Side-chain changes in a minibinder against a HipA-like domain

The binder covered a broad surface on a HipA-like C-terminal domain-containing protein from Bacteroidota. The surface consisted of strands bearing aromatic and aliphatic side chains, bordered by loops and parts of helices.

Target sequence: MERSSTRLTVVGALGGQYIFKPPNLRFPEMPQNEHVTMRIAQAFGIKVVPSSLIRLASGELSYITKRVDRTESGEKIHMIDMFQITEAFDKYKSSMEKVGKAIGTYSSNTLLDKILYLELALFSFLTGNNDMHLKNFSMIESKSGWVLSPAYDLLNVSILIPKDEEELALTLSGKKKRLKWEHFVQLGKGMGLSEKQIAGVLTRFKREAHKASDLLDKSFLSTEMVAKYKELIENRFRQMD

Starting binder, 73 residues: NKKEFLKEVLKYLKGSKEEKDKIKKLLDEGKIKEAEKALSKIIGKAIKKNKKLIKKAFEQNNFAIIDFLAKFI

Computed backbone of the complex, before any changes:
């Protein structure tokens, strides 16, 4: 799913601190979808960039988010995505394992960032985000060195494109569909995480799962889209059993 | 793709007729980067005027805040 041509970096008096995403003609309710998905990620303990909805003069909703590579005052923060880090030619032709290896190589806070990455990988699967390609994972400069950036561009693509059976954009254990919990376990082990650390991610997400349902009920999605999103999440949690 | 996207964004915004016509002319002339910059400047002015409300909206999922922002975009 190509999204780079459907966004605006807001420039001018604010120094380009924000990204504006109006409604998409091809895919309904994308602003509402991204907004609630980002809220669910936050409720699951994933660091995310700030975001909101804005009602346009037409009455339609638009999505606005703070750029991940800007401070509160609008100053640039150095950032490099995994497409650049792994020197890829195609943002979709890579693996979750290659991204995990890059985090282990370049992060100044490797244990925390490996756990956060496993969380983001599992979250993407659970919420039907099969468009998390290499440019959706970045390293950002911090006081302690390079670290995994806050998550950005999260949405449920699977309910927008139900014919697409892929469950992730990048391979996991060489697969993009019919993923099992064991595949996420091997990702975590390959990064050097303990079995307790890996199992703890799924256990915590299961404990927090009711928050996704609650947020969807309070979201700006239509009743139909809420039902599709809930059903997908429920099925994806069962698939991890 | 970018040209058609910018035309759709232009339809959604309040901007003055003069501002919108200028941007439409840039798009018709194939000056896509210039049109994008001009359009982003319109949106940026509205966001700057409402920076505190935008930050509050980032912290809250509140219909009243979202609808209030519509007065400026």
């Amino acid at each position: 799913m190509e999204r780079s041509s459907t966004r605006l970096t807001v420039v001018g008096a604010l120094g380009g601190q924000y990204i504006f995403k109006p409604p998409n003609l091809r895919f309904p309710e994308m602003p509402q979808n991204e907004h609630v998905t980002m809220r669910i990620a936050q409720a699951f303990g994933i660091k995310v960039v700030p975001s909101s909805l804005i009602r346009l003069a037409s009455g339609e909703l638009s999505y606005i988010t703070k750029r991940v590579d800007r401070t509160e005052s609008g100053e640039k923060i150095h950032m490099i995505d995994m497409f650049q880090i792994t020197e890829a030619f195609d943002k979709y032709k890579s693996s979750m394992e290659k991204v995990g290896k890059a985090i282990g190589t370049y992060s100044s806070n490797t244990l925390l960032d490996k756990i956060l990455y496993l969380e983001l990988a599992l979250f993407s699967f659970l919420t039907g985000n099969n468009d998390m390609h290499l440019k959706n994972f970045s390293m950002i400069e911090s006081k302690s060195g390079w670290v995994l950036s806050p998550a950005y561009d999260l949405l449920n693509v699977s309910i927008l494109i139900p014919k697409d059976e892929e469950e992730l954009a990048l391979t996991l254990s060489g697969k993009k569909k019919r993923l099992k919990w064991e595949h996420f376990v091997q990702l975590g082990k390959g990064m050097g995480l303990s079995e307790k650390q890996i199992a703890g991610v799924l256990t915590r997400f299961k404990r927090e799962a009711h928050k996704a349902s609650d947020l969807l009920d309070k979201s700006f999605l239509s009743t139909e889209m809420v039902a599709k999103y809930k059903e997908l999440i429920e099925n994806r949690f069962r698939q991890m059993d | 793709n970018k040209k058609e996207f910018l035309k759709e964004v232009l339809k959604y915004l309040k901007g003055s007729k003069e501002e919108k016509d200028k941007i439409k002319k840039l798009l018709d002339e194939g000056k896509i980067k210039e049109a994008e910059k001009a359009l982003s400047k319109i949106i940026g002015k509205a966001i700057k005027k409402n920076k505190k409300l935008i930050k509050k909206a980032f912290e809250q999922n509140n219909f009243a805040i979202i609808d209030f922002l519509a007065k400026f975009i």

All complexes were modelled, and every binding outcome is a prediction drawn from them. Each trial altered the parent sequence, the best design up to that point. Residues belong to the binder unless labelled as the target's.

Trial 1 made F5E/I66S. F5, in helix 1, had rested on target residues 5 to 8 and P22, and I66, in helix 4, on target L53, I54 and F220. The pair was predicted to be neutral and was not kept. Both polar replacements only grazed the target, so the lost packing did not explain the result.

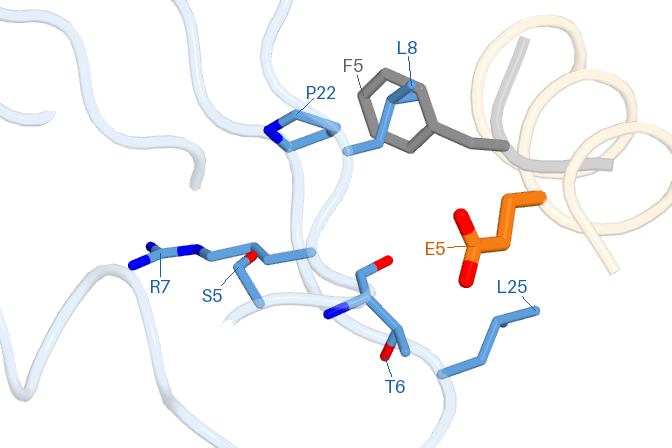
F5E near target L8, P22 and L25, with the old side chain gray, the new one orange and target residues blue. Dashes in these pictures mark polar contacts in a single prediction; the description keeps to bonds found in a majority of the models.

Trial 2 made I47Y/Q60E. I47, in helix 3, had packed against target V10, Y18 and I64, while loop residue Q60 brushed target R39. The variant was far less likely to bind, by the model, which found no reliable placement for it. Tyrosine may have been too large for that hydrophobic site.

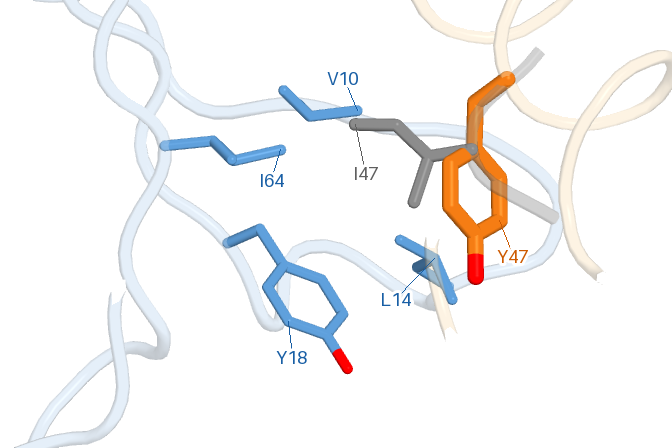
I47Y with target V10, Y18 and I64.

In trial 3, N1T/K51F replaced a residue with no lasting contact and a helix 3 lysine that skimmed target L14. The predicted effect was neutral, and the parent stood. F51 lay against target A13 and L14, apparently to little advantage.

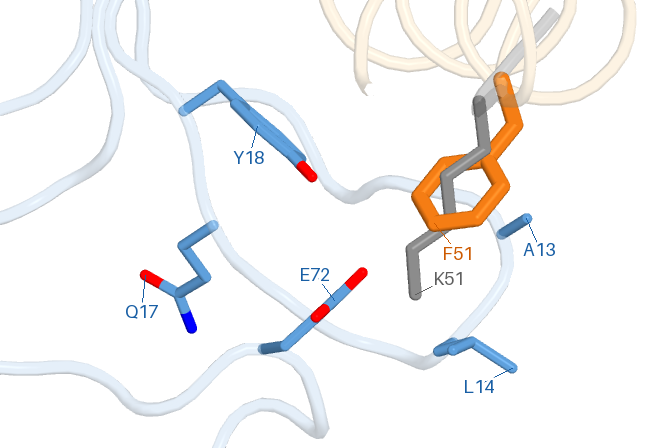
K51F with target A13 and L14.

Trial 4 made Y12M/N62E/I65F. Only Y12, in helix 1, had steady contacts, with target P22, P23, L56 and E60. The changes were expected to enhance affinity greatly, and all three entered the parent sequence. M12 packed on target P23, L56, S58 and E60, and its backbone hydrogen-bonded to that of target A57 and S58. Flexible methionine may have let the backbones approach, though E62 and F65 could have helped indirectly.

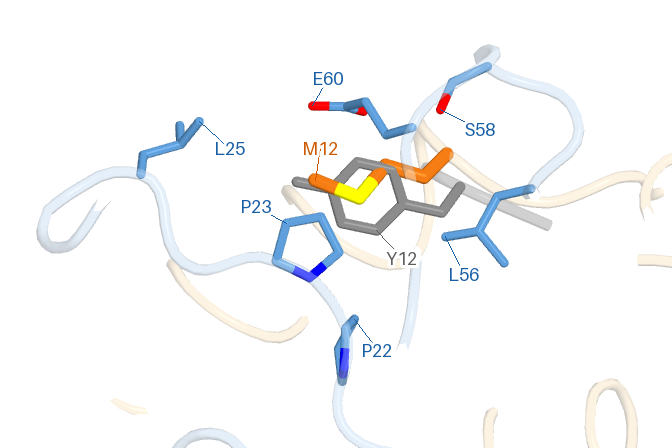
Y12M with target P23, L56, S58 and E60.

Trial 5 made F5Y/K48M/A57V. F5 had touched target T6 and P22; in helix 3, K48 had met target A13, and A57 had grazed target R39, S51 and S52. The set was predicted to be neutral and was dropped. Y5 hydrogen-bonded to the backbone of target P22 and M48 reached target L14, while V57 made only glancing contact.

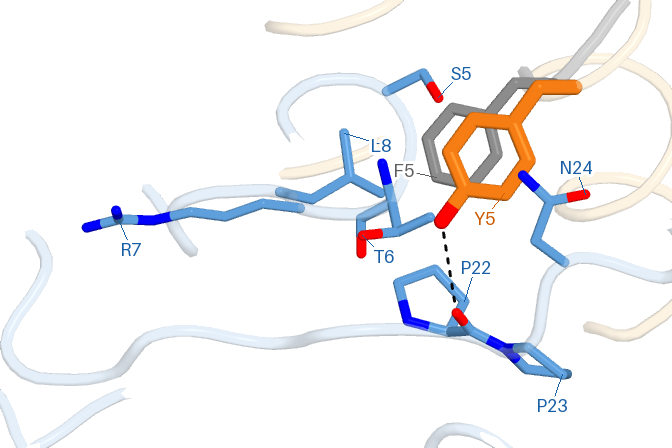
F5Y with target T6, P22 and N24.

Trial 6, V9E/K51E/I54T, replaced residues lying on target P22, L14 and I64, respectively. It was predicted to be strongly deleterious. No dependable complex emerged, perhaps because charged or polar groups now faced three nonpolar partners.

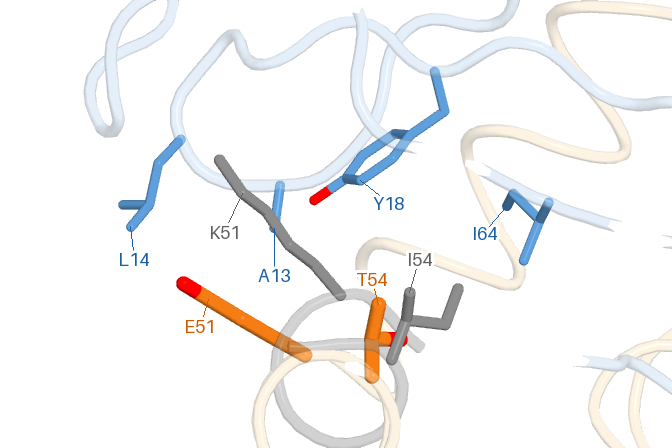
K51E and I54T with target L14, Y18 and I64.

Trial 7 made M12Y/A57L/F63E. M12 had sat by target P23 and L56, A57 had barely reached the target, and F63, in helix 4, had packed on target H35, K218, S219 and F220. A large loss of affinity was expected, and the binder's position became uncertain. Tyrosine 12 had been accommodated in the starting design, which cast suspicion on the bulkier L57 or the loss of the F63 ring.

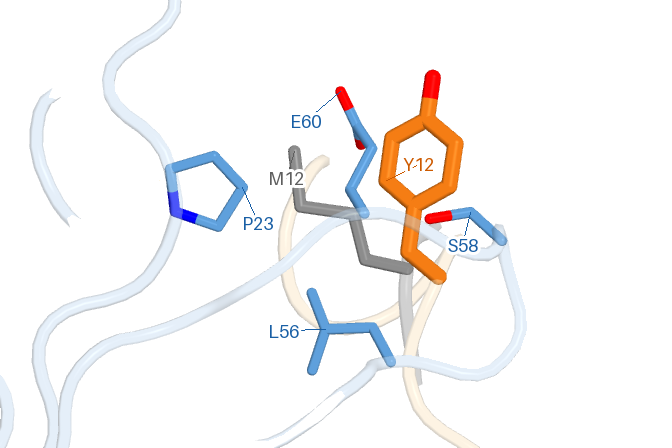
M12Y with target P23, L56, S58 and E60.

Trial 8 made M12R/K51F/I73L. Besides M12 at target P23 and L56, it altered K51 on target L14 and the terminal I73 on target I54 and L56. By the model, binding became much less likely. R12 formed a salt bridge with target E60, and F51 and L73 kept the same packing partners. However, R12 lacked the backbone hydrogen bonds of M12, which the ion pair may not have repaid.

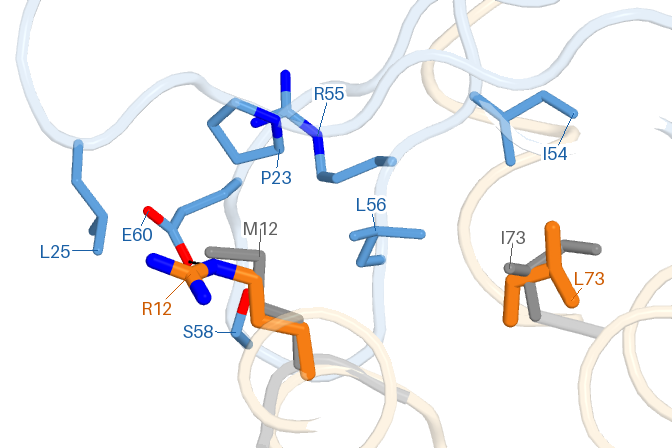
M12R and I73L with target I54, L56 and E60.

Trial 9 made F58Y/Q60M/D67A. F58, in helix 3, had sat among target Y18, P50, S51, S52, I64 and T65. Q60 had no steady partner, and D67, in helix 4, had paired with target R55. The prediction was strongly deleterious. Y58 lost target I64 and T65, and A67 exchanged the salt bridge for contact with target F220. Either a poorly fitting hydroxyl or the missing charge could have been responsible.

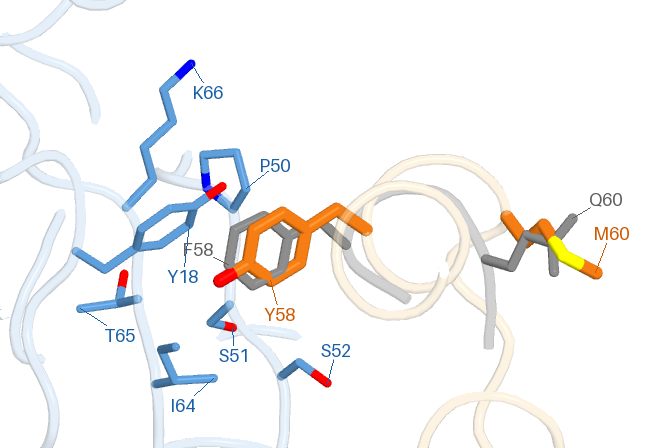
F58Y and Q60M with target Y18, P50, I64 and T65.

In trial 10, M12A/F63Y altered the residues resting on the target's P23 and L56 region and its H35 and F220 region. It was expected to reduce affinity. A12 kept the backbone hydrogen bonds but packed only on target L56, and Y63 lost target H35 and S219. Backbone pairing thus seemed insufficient without the surrounding packing.

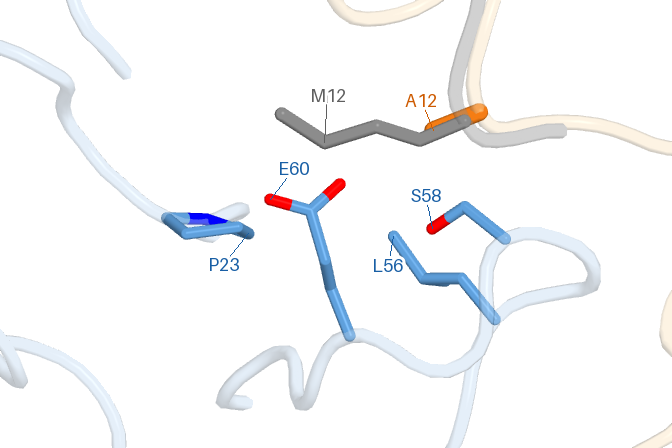
M12A with target P23, L56, S58 and E60.

Trial 11 made L13V/S40Q/A70P. Loop residues L13 and A70 had touched target L56 and R55, respectively, and S40, in helix 3, had skimmed target L8, T9 and V10. The combination was predicted to be beneficial and became the parent sequence. Q40 hydrogen-bonded to the backbone of target T9, while V13 and P70 made little or no contact. Glutamine's longer reach may have helped, as may proline's stiffening of the loop.

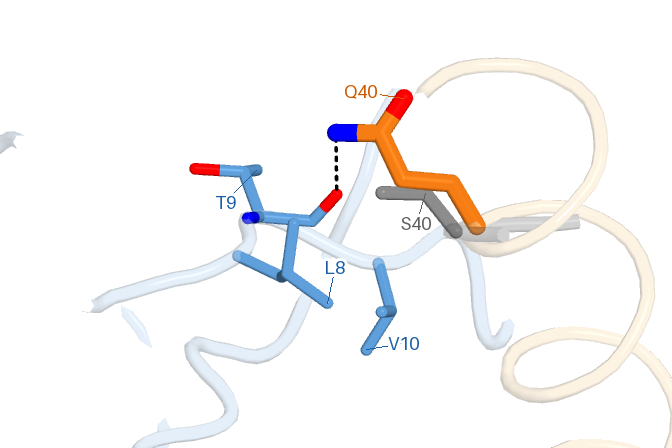
S40Q with target L8, T9 and V10.

Trial 12 made F5V/K48D/I54W. F5 had covered target T6, R7, L8 and P22. K48 had lightly touched target G12, and I54 had brushed target Y18, I54 and I64. Affinity was expected to fall sharply. V5 barely reached the target and D48 had no steady partner. W54 packed on target I54 and I64, but its bulk may have shifted the helix, since I47 left target Y18 and two backbone hydrogen bonds to target R39 disappeared.

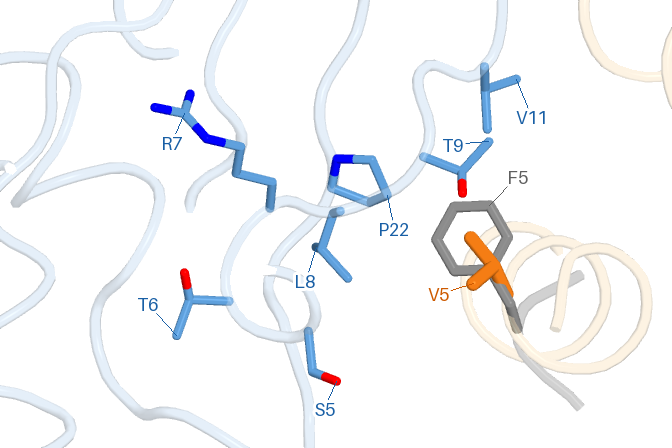
F5V with target T6, R7, L8 and P22.

Trial 13, M12R/F58L, changed the methionine beside target P23 and the ring beside target Y18 and P50. The variant was far less likely to bind, by the model. R12 again paired with target E60 but lost target P23 and the backbone hydrogen bond, while branched L58 no longer reached target T65. Both sites appeared to fit less well.

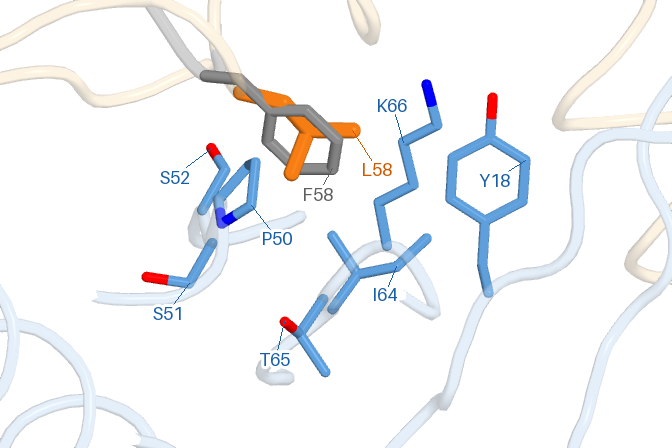
F58L with target Y18, P50, I64 and T65.

Trial 14 made F5Y/F58M, replacing the rings on target residues 6 to 8 and P22 and in the Y18 site. It was predicted to be deleterious. Y5 again hydrogen-bonded to target P22, and M58 kept all the former partners except target S52. Elsewhere, A57, Q60 and F63 lost their contacts with target R39, which may have been the cost.

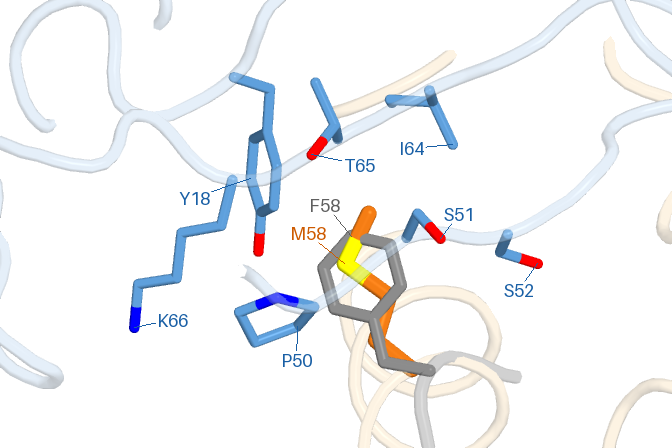
F58M with target Y18, P50, S52 and T65.

Trial 15 made F5E/F58M, replacing the same two rings in the same parent. This pair was expected to enhance affinity, and both changes were carried forward. E5 lay against target L25, L6 and V9 gained target L8, and Q60 and F63 stayed on target R39. Because only position 5 differed from trial 14, glutamate was favored over tyrosine alongside M58, perhaps because it let helix 1 settle differently. The contribution of M58 itself remained unresolved.

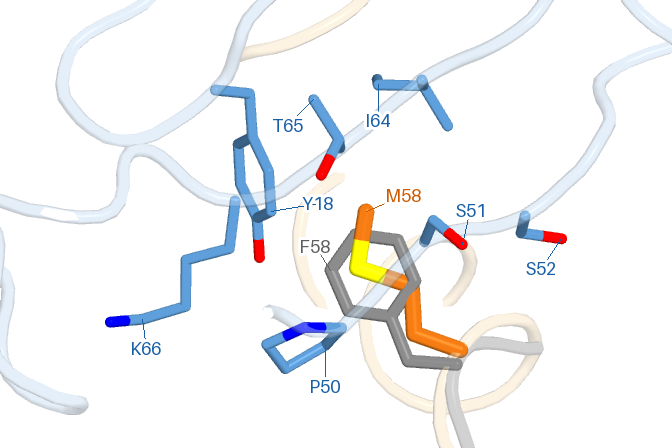
F58M with target Y18, P50, I64 and T65.

Trial 16 made A64G/I66S/F72L. A64, in helix 4, had no stable contact, I66 had packed on target L53 and F220, and loop residue F72 on target I54. The set was predicted to be strongly deleterious. S66 lost its partners, and L72 traded packing for a backbone hydrogen bond to target R55. Glycine may also have loosened the helix.

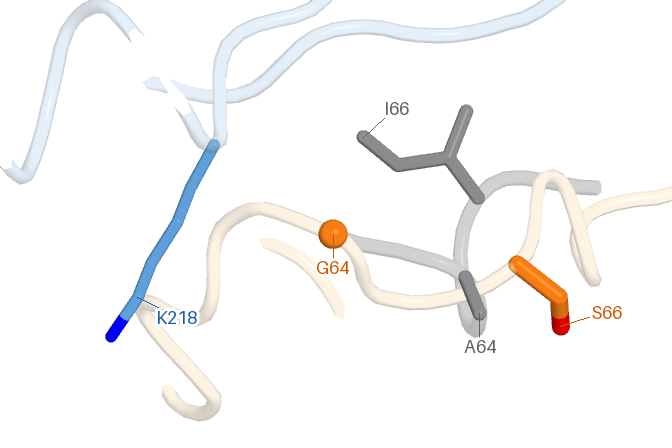
I66S and A64G near target K218, with the old binder laid onto the new pose.

Trial 17 made E8N/N61P/A64G. E8, in helix 1, had lain on target L25, loop residue N61 had brushed target R39, and A64 had no steady partner. By the model, binding was much less likely. The new residues' own contacts changed little, but F63 lost target H35, R39 and S219. Proline and glycine on either side of it may have distorted the start of helix 4.

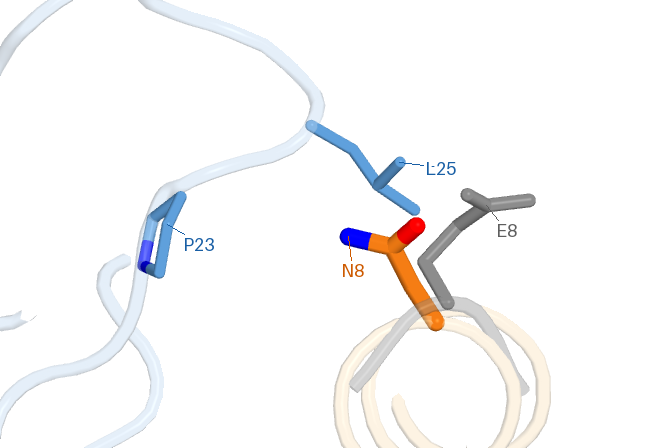
E8N with target P23 and L25.

Trial 18 made K33D/K48A/I66S. In helix 3, K33 had no lasting contact and K48 had grazed target L14, whereas I66 had rested on target L53 and F220. A large reduction in affinity was expected. S66 barely met target F220, and D67 lost its salt bridge to target R55. Serine may have left helix 4 poorly seated, although its tolerance in trial 1 suggested a dependence on the surrounding sequence.

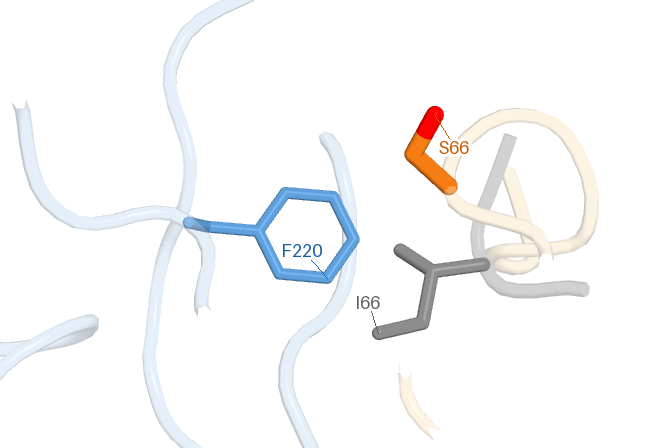
I66S with target F220, the old binder laid onto the new pose.

The best design was that of trial 15, carrying F5E/Y12M/L13V/S40Q/F58M/N62E/I65F/A70P. Its interface was modelled with confidence, and it was predicted to be far more likely to bind than the starting design.

Final binder: NKKEELKEVLKMVKGSKEEKDKIKKLLDEGKIKEAEKALQKIIGKAIKKNKKLIKKAMEQNEFAFIDFLPKFI

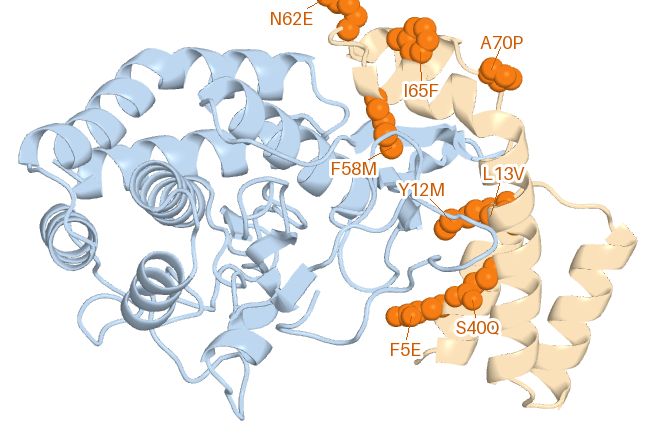
The final complex, with the target pale blue, the binder pale orange and side chains that differ from the start as orange spheres.

The predictions favored a largely hydrophobic interface: methionine at 12 against target P23 and L56, isoleucines at 47 and 54 against target Y18 and I64, and methionine or phenylalanine at 58 beside target P50. They also favored keeping F63 near target H35 and I66 on target L53 and F220. The preferred polar residues were glutamate at 5 when paired with M58, Q40 at the backbone of target T9, and D67 opposite target R55.

Since changes came in groups, these preferences remained inferences. The predictions disfavored variants with arginine or alanine at 12, large aromatics at 47 or 54, polar groups replacing several nonpolar contacts, or glycine at 64 in helix 4.